# A nanobody against a 2Fe-2S cluster binding protein

The target is a 2Fe-2S iron-sulfur cluster binding domain-containing protein from Pseudomonadota.

Target sequence: MPTIKYIEANGTEHEVEVAVGENLMQAALDNMINGILGDCGGACACATCHCYVDDAWTGKIPAADDVEKDLLDMAVDPQENSRLACQIIVSEDMDGLTLRLPESQF

Starting nanobody, numbered sequentially rather than by an antibody scheme: QVQLVESGGGLVQAGDSLRLSCAASGRTFTLTLMGWFRQAPGKERERVASILVREGAADYADSVKGRFTISRDNAKRTLYLQMNTLKPEDTAVYYCAAVNRYLDLYWGQGTQVTVSS

Co-folded model of the target and the binder:
Amino acid sequence: MPTIKYIEANGTEHEVEVAVGENLMQAALDNMINGILGDCGGACACATCHCYVDDAWTGKIPAADDVEKDLLDMAVDPQENSRLACQIIVSEDMDGLTLRLPESQF
Amino acid sequence: QVQLVESGGGLVQAGDSLRLSCAASGRTFTLTLMGWFRQAPGKERERVASILVREGAADYADSVKGRFTISRDNAKRTLYLQMNTLKPEDTAVYYCAAVNRYLDLYWGQGTQVTVSS
């Protein structure tokens, strides 16, 4: 199982093992990680699963599609490395993937 | 299926106030997030403000903080943008947007706001 690293805005780090095929929003919720709200059920509907992908990883995971990019514009403090965590599905080549969480989702 | 209709745009002078409305109809009970965007001629569309429909928490682009206020009247299913202290750089077509829990994104037709000096 790949190990995913979440870094909360206050610097608190979490390393969690995540099954291949699971999304990164659900993995954060299952591990009680602060900074991701889970009420969208993986549908990306509320833009409250916003995260920042570490620059070392942005070219190594599938890119956001146009719909995700439009939804990211509605998120708080969007940046070039912004993603919706529910849209990142864990694959075997993601061991060590690092995400940073925004100070607030709203 | 959700329909969004903006109104309240117009020509005003710098320093004036204007209130935009966005009437939502259809299956609006599934909406989770709404917002205002704007696009000036020759520029990319940019976010102005967004609001969580249930929670009411709002966020603003830096360029409008302190001047613009987003709000929603759930009974009327209407989103508002109160724009105070308008500047010529606020001139744009303003669009209402909404997202439902199923990732469907809806846009209004836009309403023109023109701020003359």

Every structure and outcome here is a computed prediction, not a laboratory measurement.

## CDR1 and CDR2 around target Phe106

The first step is Leu52→Lys, in the binder's CDR2, and predicted binding deteriorates relative to the starting design. Leu52 packs against the target's Phe106, whereas the lysine variant has no reliable pose. A flexible, charged side chain probably covers that aromatic ring less well than a branched hydrocarbon. The starting sequence remains the working design.

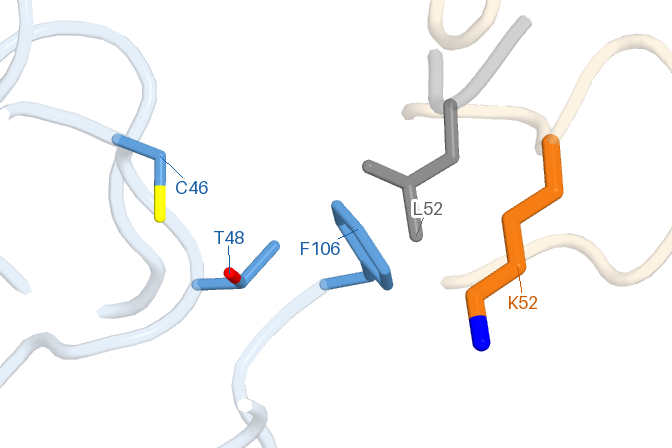
Leu52→Lys near target Cys46, Thr48 and Phe106, with the old side chain gray, the new one orange and target residues blue. Dashes in these pictures mark polar contacts in a single prediction; the text counts only contacts that most of the models share.

Leu33→Phe, in CDR1, lowers the predicted affinity. Leu33 lies against the target's Met74 and Phe106, and with phenylalanine the binder cannot be placed with confidence. Both side chains are hydrophobic, so the likely difficulty is fitting a larger, rigid ring into this space.

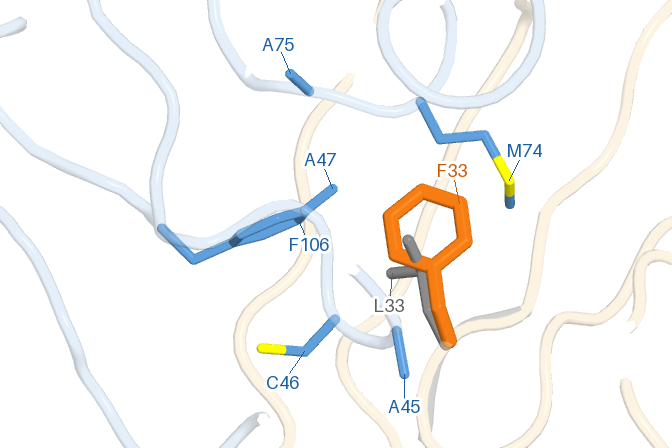
Leu33→Phe laid onto the earlier pose, near target Cys46, Met74 and Phe106.

For the variant combining Leu33→Asp with Asn100→Ala in CDR3, predicted binding deteriorates. Asn100 only grazes the target's Ala45, while Leu33 makes the nonpolar contacts just described. No dependable pose emerges. Burying a carboxylate beside methionine and phenylalanine is a plausible cost, but the substitutions cannot be judged separately.

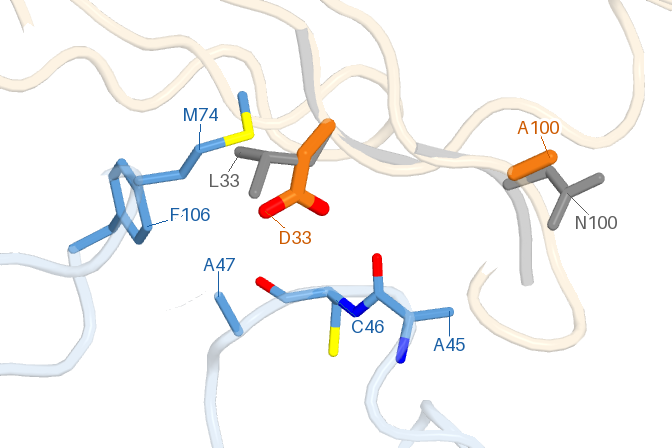
Leu33→Asp and Asn100→Ala laid onto the earlier pose, near target Ala45, Met74 and Phe106.

## CDR3 along the target helix

Leu105→Val, compared with the working design, produces looser predicted binding. The binder's Leu105 rests on Asp70, in a helix of the target, and the valine variant has no well-defined placement. Valine is shorter and branches next to the backbone, so it may fail to reach the helix.

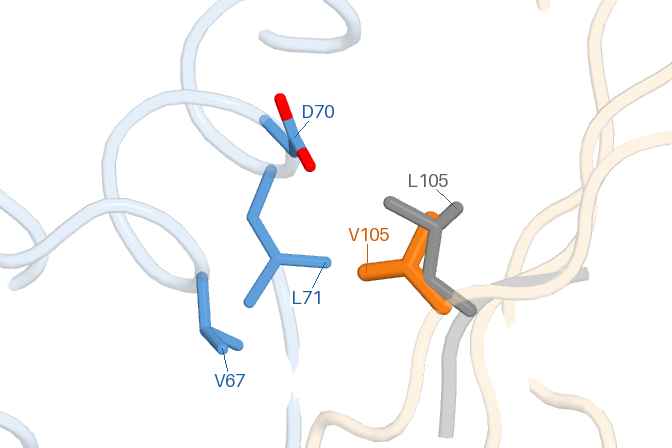
Leu105→Val beside target Val67, Asp70 and Leu71.

Leu103→Trp, also in CDR3, is predicted to be a roughly neutral change. Leu103 touches the target's Cys44 and Leu71. The broader indole gives up Cys44, keeps Leu71 and spreads over Ala45, Val67, Glu68, Leu84 and Gln87, with a hydrogen bond to the backbone of target Ala43. Binder Leu33 and Leu52 also pick up target Cys46. The site evidently has room for tryptophan, yet the wider contact brings no clear gain, and the working design keeps leucine.

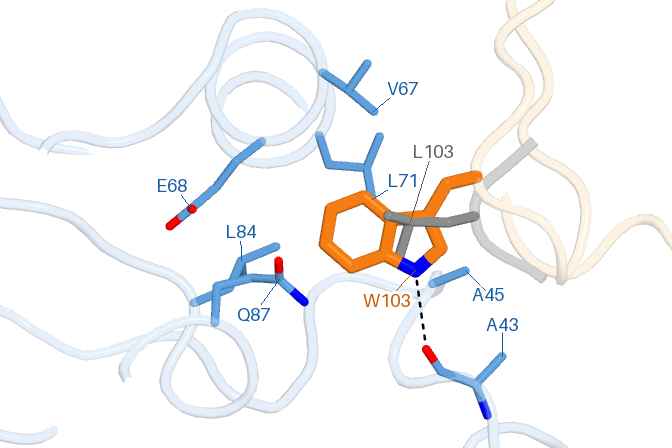
Leu103→Trp among target Ala43, Ala45, Val67, Glu68, Leu71, Leu84 and Gln87.

## Backbone hydrogen bonds and the CDR2 face

When Thr32→Asn and Leu52→Arg are introduced together, predicted binding declines. The binder's Thr32 hydrogen-bonds to the backbone of target Ala45, and Leu52 covers target Phe106. The variant yields no trustworthy pose. Arginine, like lysine earlier, puts a positive charge at a nonpolar contact, though the altered reach of asparagine could also matter.

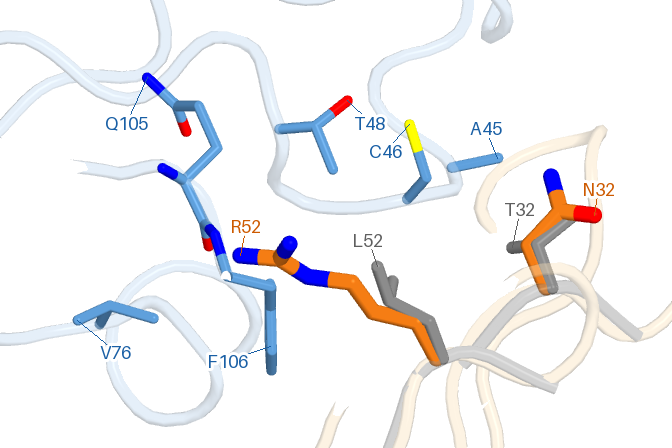
Leu52→Arg and Thr32→Asn laid onto the earlier pose, near target Ala45, Cys46 and Phe106.

With Ala58→Leu in CDR2, modelled binding weakens relative to the working design. Ala58 merely brushes the target's Phe106, and the leucine variant's placement is uncertain. So slight a contact does not explain the loss.

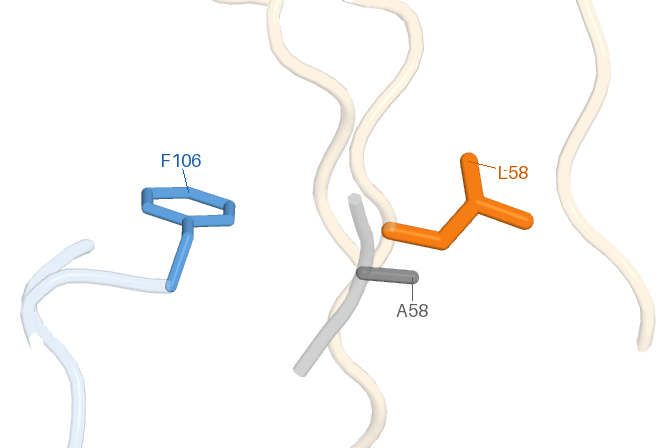
Ala58→Leu near target Phe106.

Pairing Thr32→Val with Ser50→Tyr lowers the expected affinity. Both original binder residues are small and carry hydroxyls: Thr32 bonds to the backbone of target Ala45, while Ser50 bonds to that of Met74 and touches Phe106. Valine has no hydroxyl, and tyrosine holds its own much farther out. Either could disturb a short hydrogen bond, and no convincing pose is available to tell them apart. The working design is still the starting sequence.

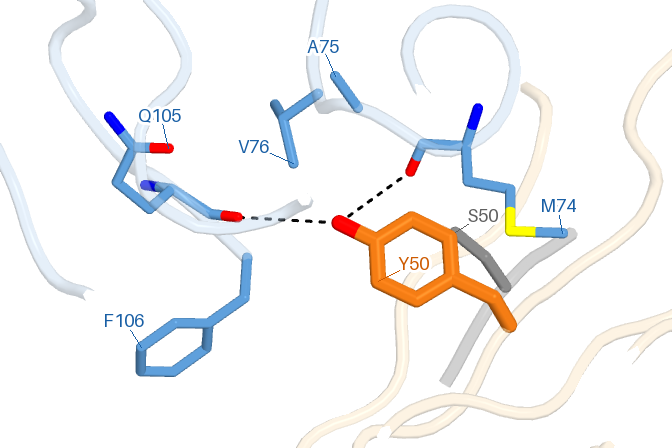
Ser50→Tyr near target Met74, Ala75, Val76 and Phe106.

## CDR3 beside target Leu71

For the variant with Leu103→Trp and Leu105→Phe, predicted binding improves greatly. Trp103 again extends beyond the reach of leucine, over the target's Ala45, Val67, Glu68, Leu71, Leu84 and Gln87. Phe105 keeps the contact with target Asp70 and adds Leu71, so both rings now meet the same leucine. Binder Leu33 and Leu52 gain target Cys46, while the salt bridge from framework Arg45 to target Asp70 disappears.

Since tryptophan alone is about neutral, adding Phe105 makes the difference, although it may need Trp103 beside it. The likely benefit is a more continuous nonpolar cover over the helix. Both substitutions enter the working design.

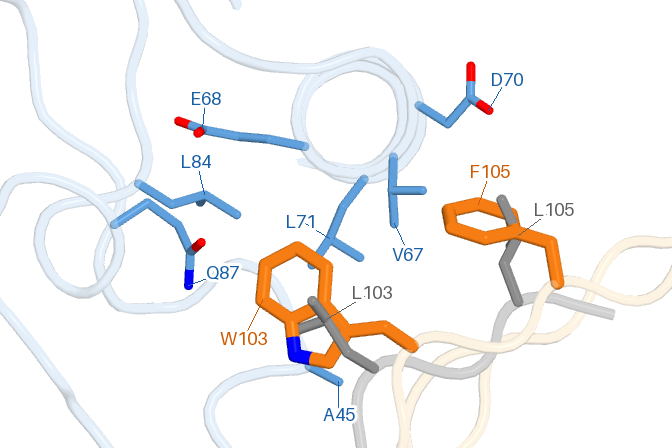
Leu103→Trp and Leu105→Phe against target Ala45, Val67, Asp70, Leu71 and Leu84.

## Around target Met74 and Phe106

Ala97→Tyr, at the base of CDR3, produces much looser predicted binding than the working design. Ala97 sits at the edge of contact with the target's Met74, and the tyrosine variant finds no credible pose. Whatever space lies between them is probably too small for a phenol ring.

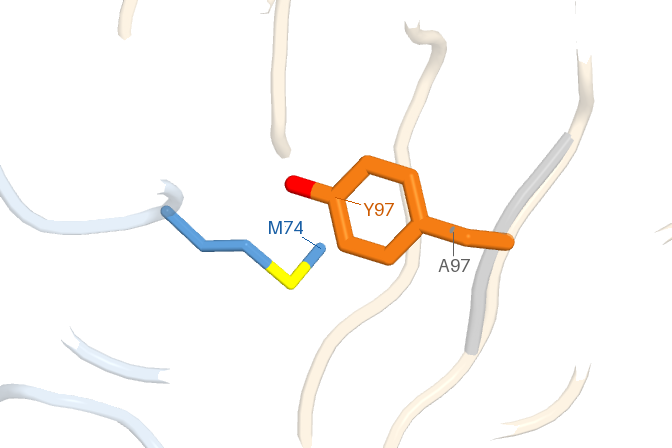
Ala97→Tyr laid onto the earlier pose, near target Met74.

Leu52→Tyr with Asp59→Ser, both in CDR2, is predicted to make a far worse binder. In the working design, Leu52 meets the target's Cys46, Thr48 and Phe106, and Asp59 lies against its Val76 and Phe106. The variant cannot be positioned reliably. Tyrosine may crowd its site or serine may leave a gap, and the pair does not reveal which.

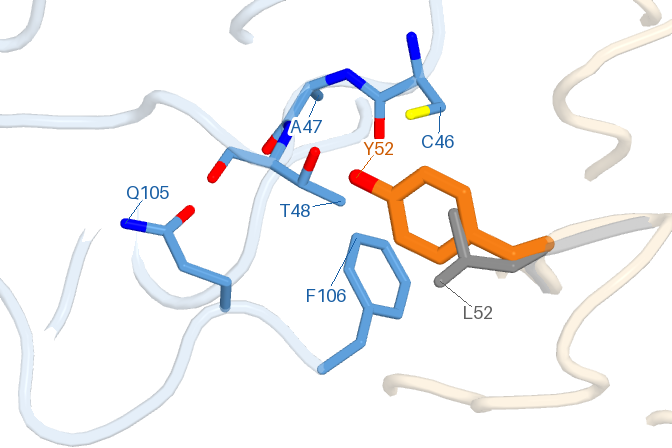
Leu52→Tyr laid onto the earlier pose, near target Cys46, Thr48 and Phe106.

When Phe29→Asp and Ala97→Val are introduced into the working design, predicted binding improves. Position 29, in CDR1, has no steady contact with the target before or after. Val97 packs against target Met74, which alanine scarcely reaches. This suggests a small gap that suits valine but not tyrosine, although an indirect contribution from Asp29 cannot be excluded. Both are carried forward.

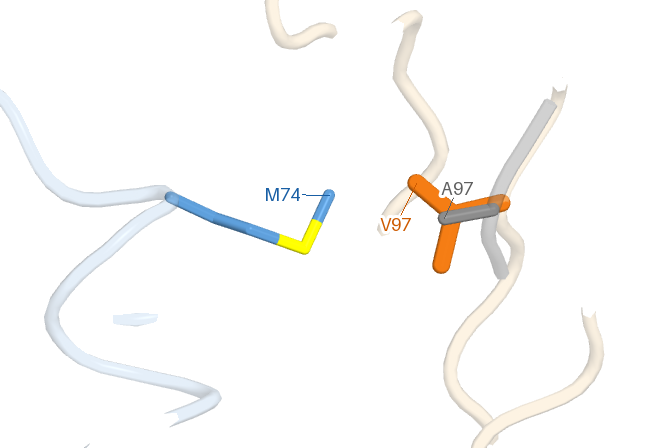
Ala97→Val beside target Met74.

## Position 105 and the helix surface

With Gly35→Leu in CDR1 and Phe105→Trp, modelled binding deteriorates. The binder adopts a different pose. Gly35 lightly touches the target's Met74, but Leu35 makes no lasting contact. Trp105 leaves target Asp70 and Leu71, instead packing on its Met32 and hydrogen-bonding to its Asn34. Extra bulk at either position could disfavor the original arrangement, and the new contacts apparently do not compensate.

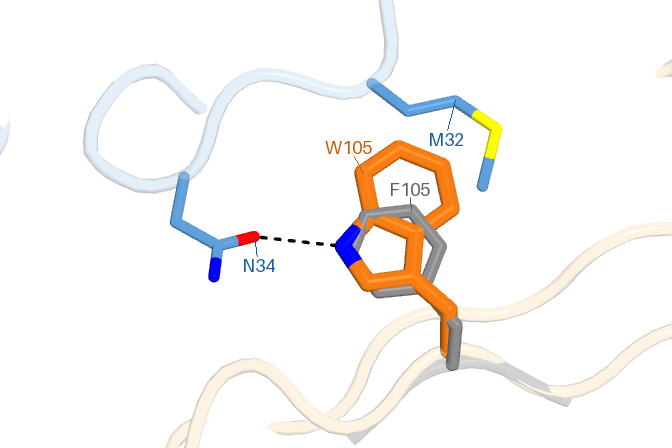
Phe105→Trp near target Met32 and Asn34, with the old binder laid onto the new pose.

Phe105→Tyr sharply lowers the predicted affinity. The binder's Phe105 packs on target Asp70 and Leu71, and adding just a hydroxyl leaves the complex without a confident pose. That group may lack room, or be buried without a suitable partner. Taken with the valine result, this suggests a site sensitive to both reach and the nature of the side chain's tip. Phe105 stays.

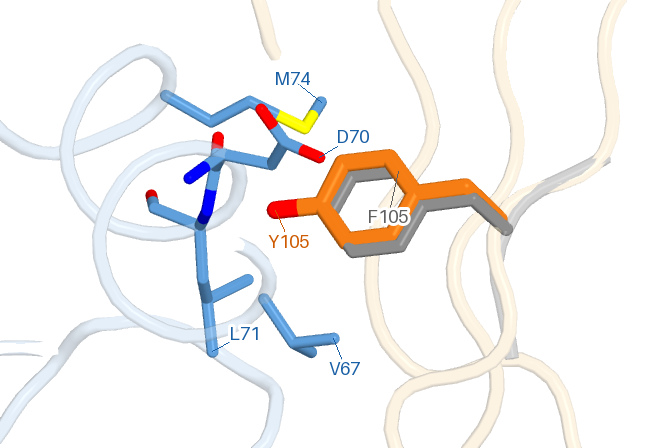
Phe105→Tyr laid onto the earlier pose, near target Val67, Asp70, Leu71 and Met74.

## The rim of the interface

For the variant with Ile51→Val in CDR2 and Asn100→Asp in CDR3, predicted binding is essentially unchanged. Before and after, position 51 only skims the target's Phe106, and position 100 its Ala45. Such peripheral sites plausibly tolerate substitutions of similar shape. Neither is retained.

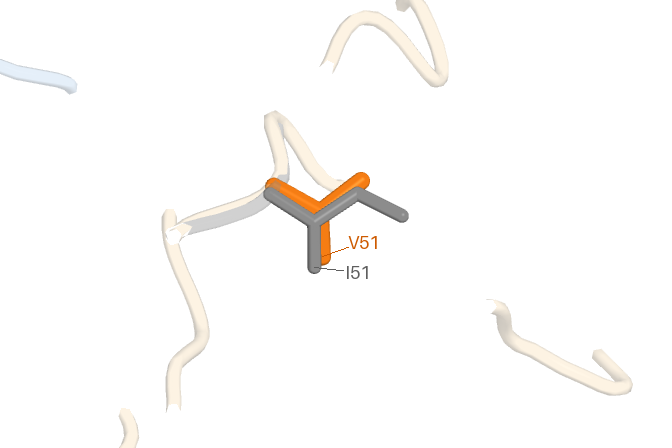
Ile51→Val, with no target residue close enough to be drawn.

Arg101→Glu in CDR3, compared with the working design, produces tighter predicted binding. Arginine and glutamate alike make only glancing contact with the target's Ala43 and Ala45, so direct contacts do not explain the gain. The charge reversal might affect the loop's conformation, but that is conjecture. Glu101 joins the working design.

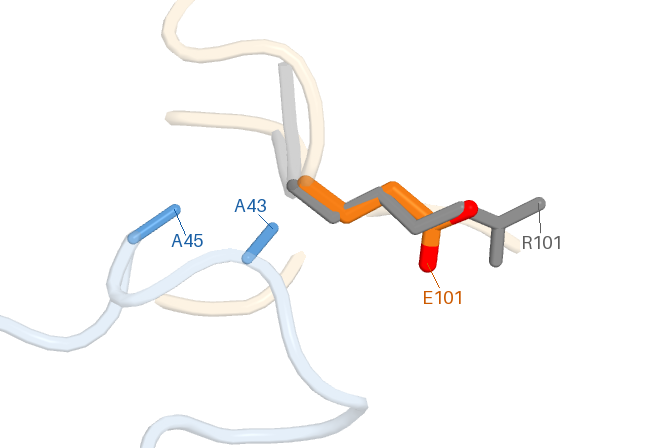
Arg101→Glu near target Ala43 and Ala45.

## What the target asks of a binder

The best design overall carries Phe29→Asp, Ala97→Val, Arg101→Glu, Leu103→Trp and Leu105→Phe. It is predicted to bind far better than the starting nanobody, with moderate confidence in the modelled interface.

Final sequence: QVQLVESGGGLVQAGDSLRLSCAASGRTDTLTLMGWFRQAPGKERERVASILVREGAADYADSVKGRFTISRDNAKRTLYLQMNTLKPEDTAVYYCVAVNEYWDFYWGQGTQVTVSS

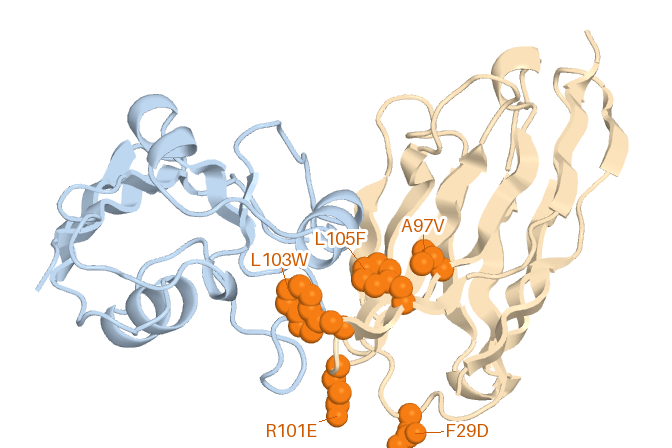
The whole final complex, with the target pale blue, the binder pale orange and side chains that differ from the start as orange spheres.

The predictions favor closely fitted nonpolar cover over the target's Leu71, Met74 and Phe106. At Leu71, the preferred binder residues are Trp103 and Phe105 together, alongside Val99. In the final model Trp103 also hydrogen-bonds to the backbone of target Ala43. Target Met74 is met by binder Leu33, framework Phe37 and Val97, the last adopted together with Asp29. Target Phe106 is covered by binder Leu52, Ala57 and Asp59.

The favored designs also keep hydrogen bonds from binder Thr32, Arg47 and Ser50 to the target backbone at Ala45, Asp73 and Met74, respectively. The Arg45 salt bridge appears dispensable, and glutamate is preferred to arginine at binder position 101 for reasons that remain unclear.

In the binder, the predictions argue against lysine at 52, leucine at 58, phenylalanine at 33, tyrosine at 97, and valine or tyrosine at 105. Aspartate at 33, arginine or tyrosine at 52, and replacements of Thr32, Gly35, Ser50 or Asp59 are also suspect, as is tryptophan at 105, though these appear only in pairs. Added bulk is favored only where it appears to fit the target's surface.